Scientist: The target is a SnoaL-like domain-containing protein from Rickettsia.

Target sequence: MNDKNLNTAVSYYTSMRAKKFKEMAACLHPNIHFIGPLSVMDGKESVVEAAKNFAMFFKNLTISEKFSSNDKVMLALEFDCPEPIGIFRGASLLSFNDGIISRIELFYDARPFVCLVKYVRR

Starting minibinder: HSEEQQKKIDKIAEKIDKLLEEMLRNPDPRVLFTTFRIIVKLAEVLKRADENDVSLEELDEAIEMLDEVIDAVRNKDYEKANKLVEDYLNQ

Computed backbone of the complex, before any changes:
Amino acid sequence: MNDKNLNTAVSYYTSMRAKKFKEMAACLHPNIHFIGPLSVMDGKESVVEAAKNFAMFFKNLTISEKFSSNDKVMLALEFDCPEPIGIFRGASLLSFNDGIISRIELFYDARPFVCLVKYVRR
Amino acid sequence: HSEEQQKKIDKIAEKIDKLLEEMLRNPDPRVLFTTFRIIVKLAEVLKRADENDVSLEELDEAIEMLDEVIDAVRNKDYEKANKLVEDYLNQ
Repeated sequence: MNDKNLNTAVSYYTSMRAKKFKEMAACLHPNIHFIGPLSVMDGKESVVEAAKNFAMFFKNLTISEKFSSNDKVMLALEFDCPEPIGIFRGASLLSFNDGIISRIELFYDARPFVCLVKYVRR
Repeated sequence: HSEEQQKKIDKIAEKIDKLLEEMLRNPDPRVLFTTFRIIVKLAEVLKRADENDVSLEELDEAIEMLDEVIDAVRNKDYEKANKLVEDYLNQ
């Protein structure tokens, strides 16, 4: 079985890594809803802008595990970020509307970002 | 390093605290990671300053940029904040 949703989820993140933002944006539904530990967003324009800013922050992205079930995909992700953040791991839960990403829920430990000032003073 | 240099280093650290505080009070992903990028860059500047490898002019430039970014974030002018940061990082 060709898992179209899985392919789209992977394409979203590989396009982000390659900074091919037109291809990245094409994966997203106009009314996409995004949930993360530090923010909630609605709408493709906002999510794309946020994703571009995130892509400029990390040096590399690895999809370490992929899971697909019904209308959802879960990806285990690893980001190589500048010090003092370093290696940053998380999970992305993607939902779809007619093969287009309509919801992203991102799970990660946000404490290093909140405490970034401690690292600067060091 | 001089007393003047140390005062500017302390001021930059204080303004970084303020920027992060403003960002966390009302996080917006349109500017969030740009804010992290500038904080990481300024950590590098401060480390170089501890090694006496930064001019007073570079420290002043960082202070002026931080003041403008903090003001833009406070007013929710994220486009302006992003441009200020990009201009600083690309110099």

Colleague: All structures here are computed, and every effect on binding comes from a calculated interface score rather than an experiment.

Scientist: What does the binder edit P27G do?

Colleague: Computed binding goes down. In the starting design, our working design, this loop proline rests against target L38. With glycine, the binder cannot be placed confidently, perhaps because the loop loses both a contact and its stiffness.

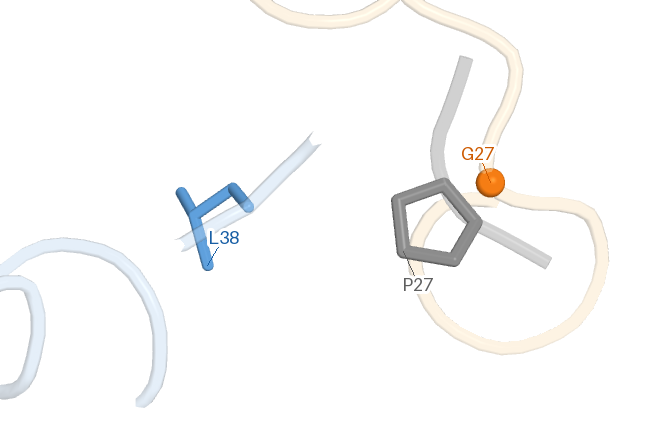
P27G near target L38, with the old side chain gray, the new one orange and target residues blue. Here and below, any dashes link polar atoms that lie close in one sampled model; a bond that most other predictions lack is treated as absent in the text.

Scientist: And P29M, in the same loop?

Colleague: That candidate is inferior by the score. P29 fits against target S39, M41 and A50, whereas methionine leaves the binding pose uncertain. A long, flexible chain may suit that spot less than a compact ring.

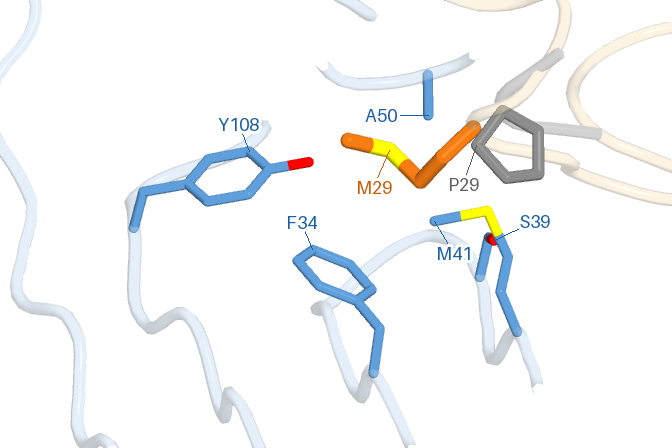
P29M with target F34, S39, M41, A50 and Y108.

Scientist: How does V40T fare, in helix 2?

Colleague: Predicted affinity is essentially unchanged. Valine touches target P82, while the similarly shaped threonine touches target L116, so one contact may offset the other. The working design keeps valine.

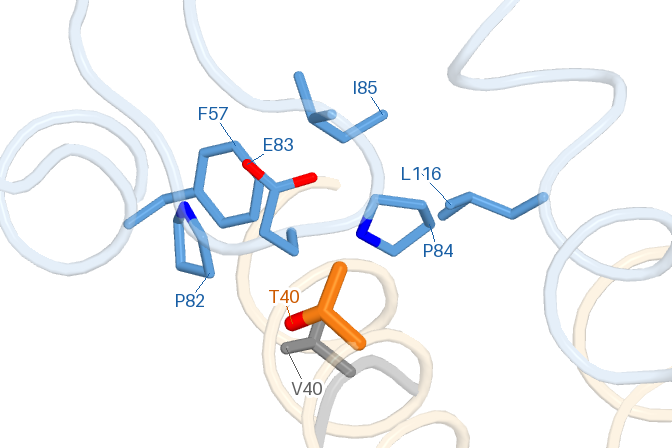
V40T with target F57, P82, P84 and L116.

Scientist: What about R30P?

Colleague: It comes out behind in the prediction. Loop residue R30 lies against target E49 and makes a backbone hydrogen bond to target N53. Proline yields no reliable pose; it removes the long, positive side chain and restricts the backbone, and either could matter.

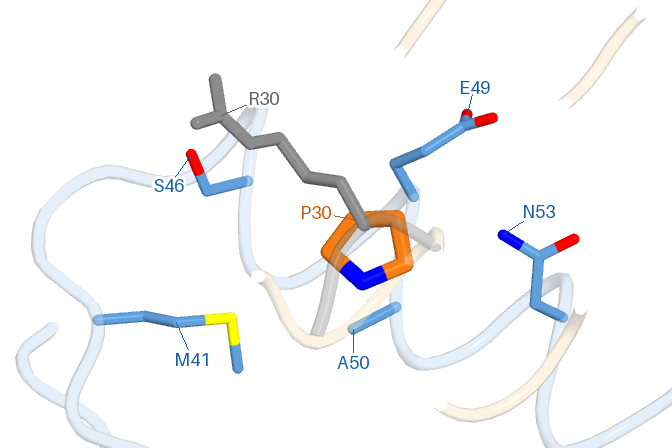
R30P with target E49, A50 and N53.

Scientist: And F33L, in helix 2?

Colleague: Predicted affinity decreases. F33 nestles among target N53, F54, F57 and F113, and with leucine the complex is no longer confidently modelled. Those three target rings may favor an aromatic partner.

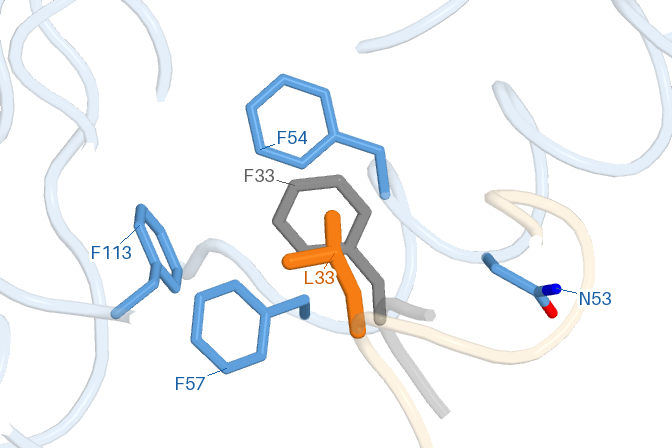
F33L with target N53, F54, F57 and F113.

Scientist: What happens with F33I?

Colleague: This too is inferior by the score, with an uncertain pose. Isoleucine is hydrophobic but lacks the broad, flat face of phenylalanine, which suggests that greasiness alone is insufficient here.

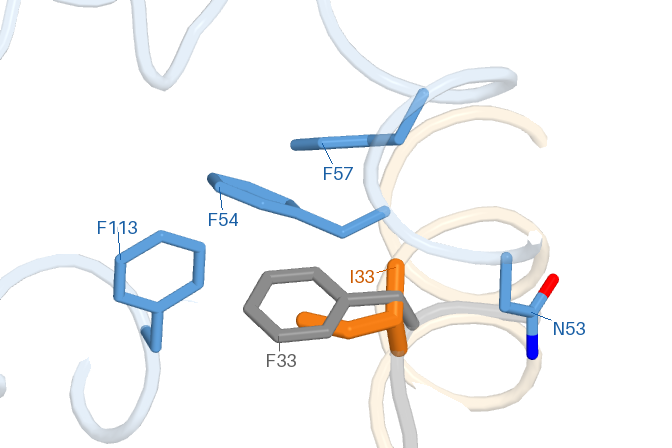
F33I with target N53, F54, F57 and F113.

Scientist: Suppose P27T, L32N and F33I come together?

Colleague: Computed binding goes down. Binder P27 and L32 both contact target L38, and their replacements are more polar. No dependable pose emerges, but F33I does that alone, so the other edits cannot be judged.

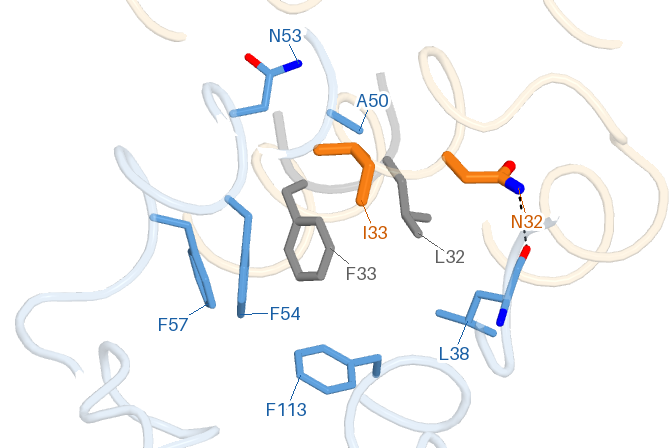
F33I and L32N with target L38, N53, F54, F57 and F113.

Scientist: What does V31P do?

Colleague: The candidate falls behind in the prediction and has no clear placement. V31 only grazes target N53, so lost contact explains little. Proline may distort the loop leading into helix 2.

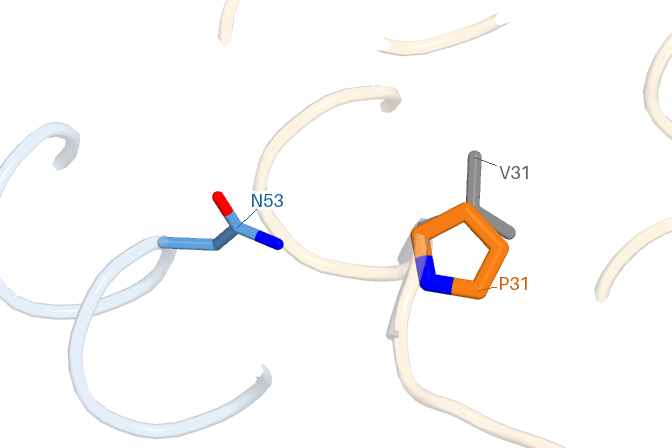
V31P beside target N53.

Scientist: How about L32N, F33L and F36M?

Colleague: Predicted affinity decreases. These helix 2 residues form a hydrophobic face, with F36 reaching target L38, F57, F113 and L116. Removing two rings and adding a polar group leaves the pose unresolved, though F33L alone has that effect too.

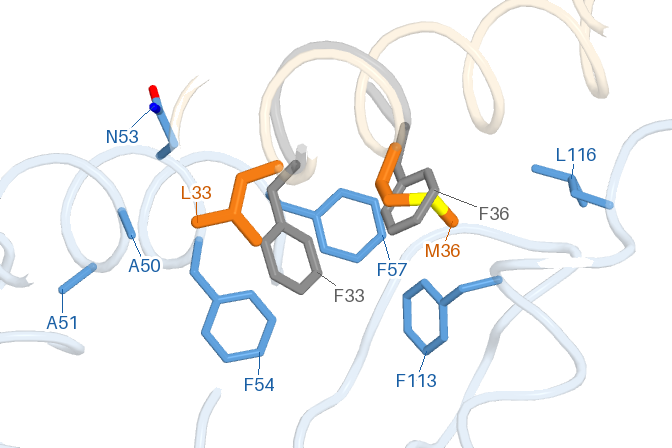
F33L and F36M with target N53, F54, F57, F113 and L116.

Scientist: And I16S, F33Y and T34S?

Colleague: They come out about level in the prediction, and are not kept. Tyrosine retains the partners of F33 and adds a backbone hydrogen bond to target N53, consistent with a preference for rings. S34, like threonine, hydrogen-bonds to N53, and adds a backbone bond. In helix 1, serine loses the contact of I16 with target V120. Meanwhile, binder I39 reaches V120 and binder E21 forms a salt bridge with target R121, so gains and losses may cancel.

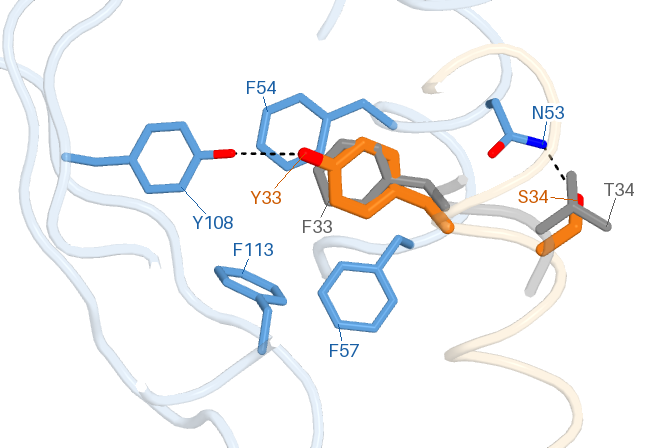
F33Y and T34S with target N53, F54, F57, Y108 and F113.

Scientist: What about A43G, further along helix 2?

Colleague: Computed binding goes up, and this becomes the working design. Alanine presses on target V120, which glycine hardly reaches, but binder I16 gains contact with target V117 and binder V40 with target L116. Removing the methyl group may let the helices settle closer.

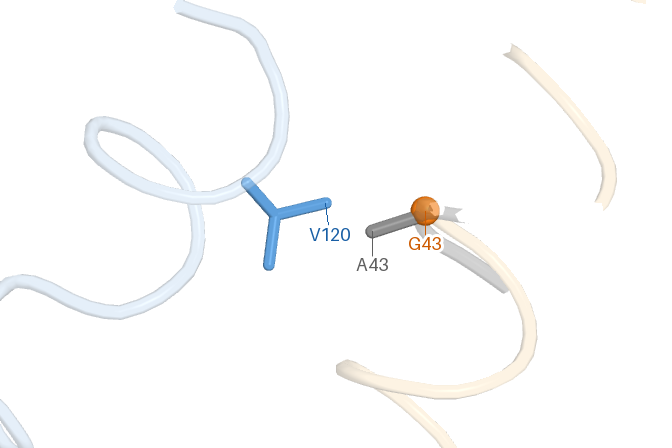
A43G beside target V120.

Scientist: How does A13W fare, in helix 1?

Colleague: Predicted affinity increases greatly, so the edit is carried forward. Alanine merely brushes target R121, while tryptophan lies against target V117, V120 and R121. Its large ring plausibly covers the valines and the arginine's hydrocarbon stretch, surface that alanine leaves open.

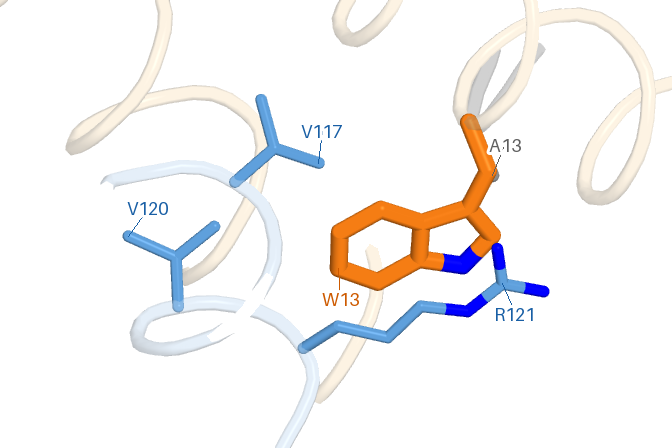
A13W with target V117, V120 and R121.

Scientist: And H1P, D17E and V73I together?

Colleague: The candidate is superior by the score, and all three join the working design. In helix 1, the longer E17 rests on target V117, which D17 only skims. Binder position 1, at the terminus, and position 73, in helix 3, make no lasting target contact before or after. No single edit can take the credit.

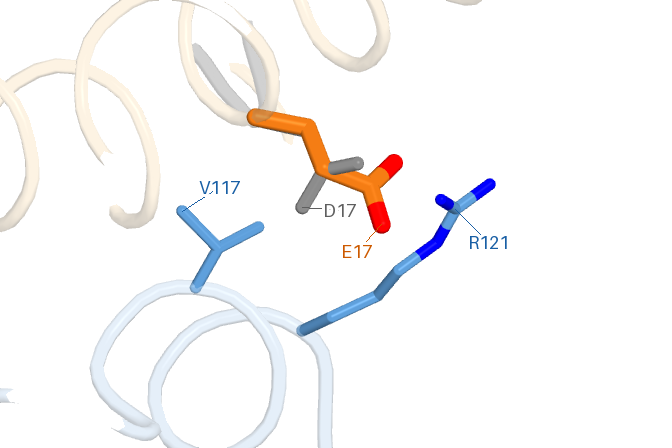
D17E with target V117 and R121.

Scientist: What comes of L20E, P27M and F33M?

Colleague: Computed binding goes down sharply. In helix 1, L20 lies against target L116 and V117; glutamate hydrogen-bonds to their backbone but keeps only the packing with V117. M33 loses target F113, and binder I39 loses target V120. M27 does contact target L38, which proline now scarcely touches, and binder E17 gains a salt bridge with target R121. The lost hydrophobic packing probably outweighs these gains, but the blame cannot be divided.

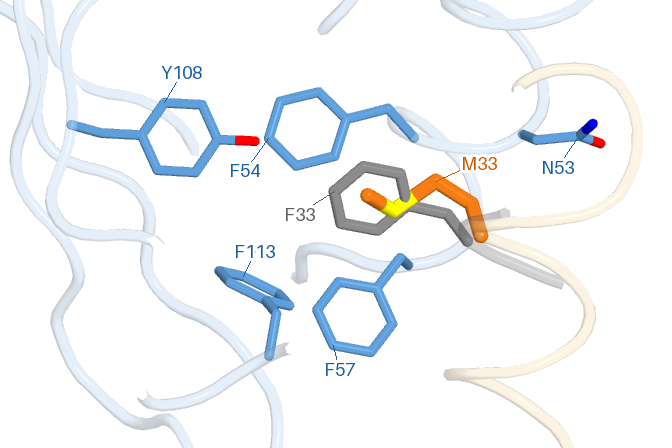
F33M with target N53, F54, F57, Y108 and F113.

Scientist: What about W13A, V31N and F36L?

Colleague: That comes out far behind in the prediction, with no trustworthy pose. It removes the tryptophan covering target V117, V120 and R121, and the ring touching target L38, F57, F113 and L116, while making loop position 31 polar. Undoing A13W likely contributes, though the other edits may too.

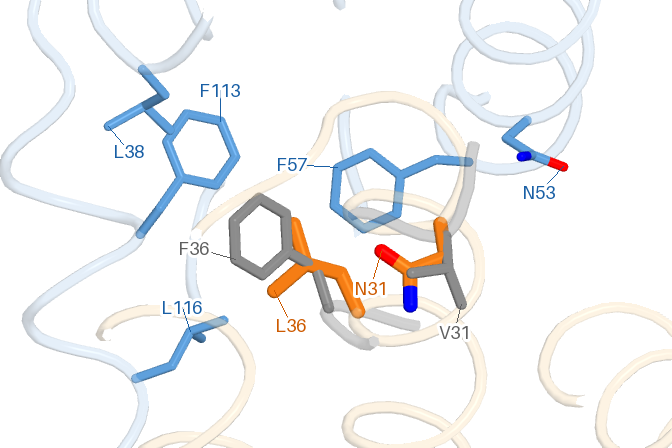
F36L and V31N with target L38, N53, F57, F113 and L116.

Scientist: And the reversal E17D?

Colleague: Computed binding holds about steady, and E17 stays. Aspartate only brushes target V117 and R121, so glutamate's firmer contact with V117 seems to matter little. That leaves the earlier three-edit gain unexplained by contacts.

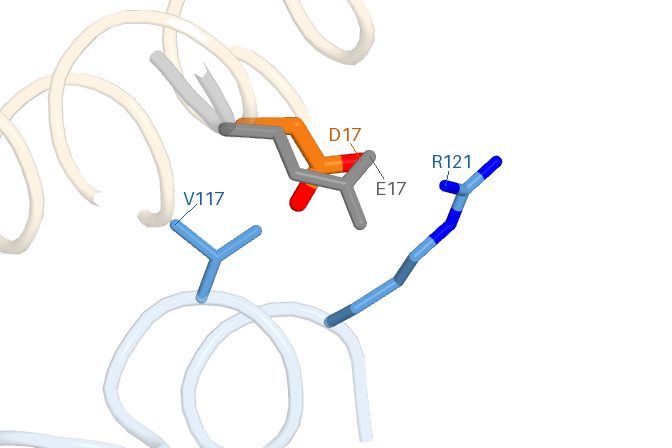
E17D with target V117 and R121.

Scientist: What does L20K do?

Colleague: Predicted affinity decreases steeply, and the binder's placement becomes uncertain. Lysine brings a charge to where leucine meets target L116 and V117. Together with the candidate containing L20E, this suggests that the patch disfavors either charge.

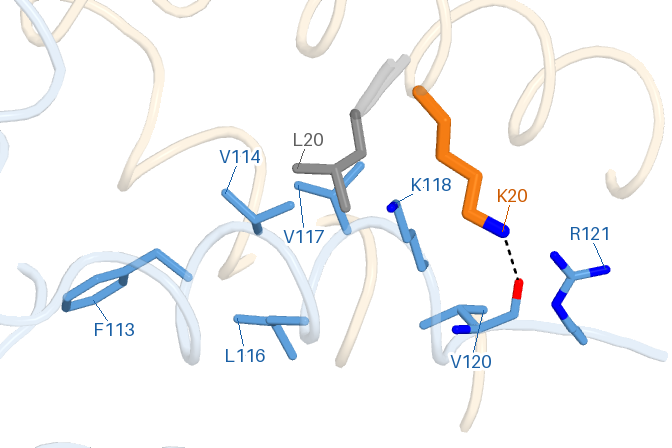
L20K with target F113, L116, V117, V120 and R121.

Scientist: And K11E, in helix 1?

Colleague: It is about equal by the score and is not kept. Neither side chain makes steady contact with the target, which probably explains why reversing the charge matters so little.

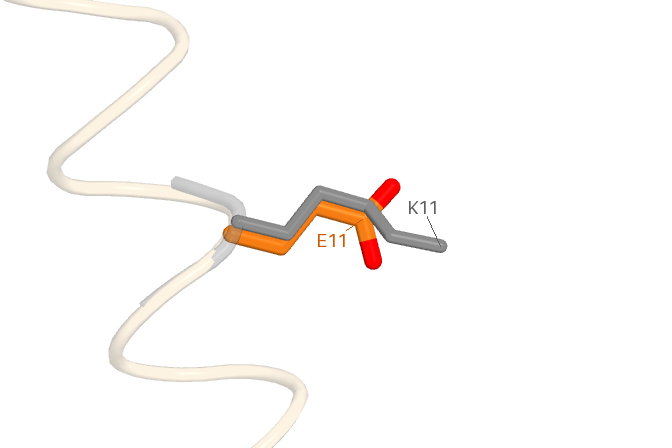
K11E, with no target residue close enough to be drawn.

Scientist: Which design is best overall?

Colleague: The one carrying H1P, A13W, D17E, A43G and V73I. Its interface is confidently modelled, and it is far superior to the start by the score.

Final sequence: PSEEQQKKIDKIWEKIEKLLEEMLRNPDPRVLFTTFRIIVKLGEVLKRADENDVSLEELDEAIEMLDEVIDAIRNKDYEKANKLVEDYLNQ

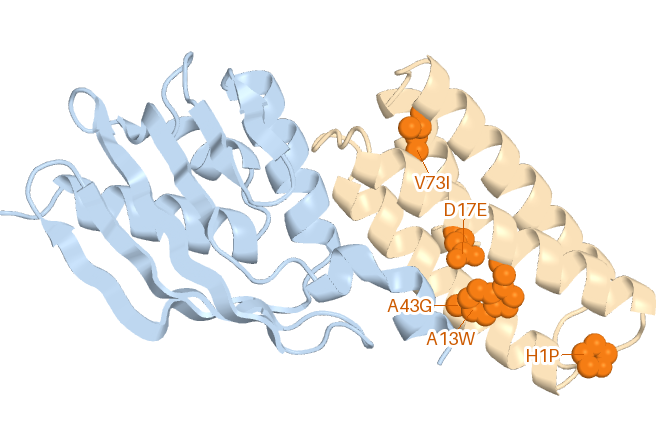
The final complex, with the target pale blue, the binder pale orange and side chains that differ from the start as orange spheres.

Scientist: So what does this target want from a binder?

Colleague: The predictions favor hydrophobic cover over two neighboring patches. Target F54, F57 and F113 suit an aromatic ring at binder position 33, with tyrosine apparently tolerated. Binder F36 and L32 extend that cover to target L38, though neither is edited alone. The target helix bearing L116, V117 and V120 suits a large ring at binder position 13 and leucine at 20, supported by I16, I39 and V40, with glycine preferred to alanine at 43.

In the binder loop, the predictions favor keeping P27, P29 and R30, whose backbone hydrogen-bonds to target N53. They disfavor aliphatic replacements at 33, charge at 20 and new prolines at 30 or 31, while the charge at 11 and the choice of acid at 17 make little difference.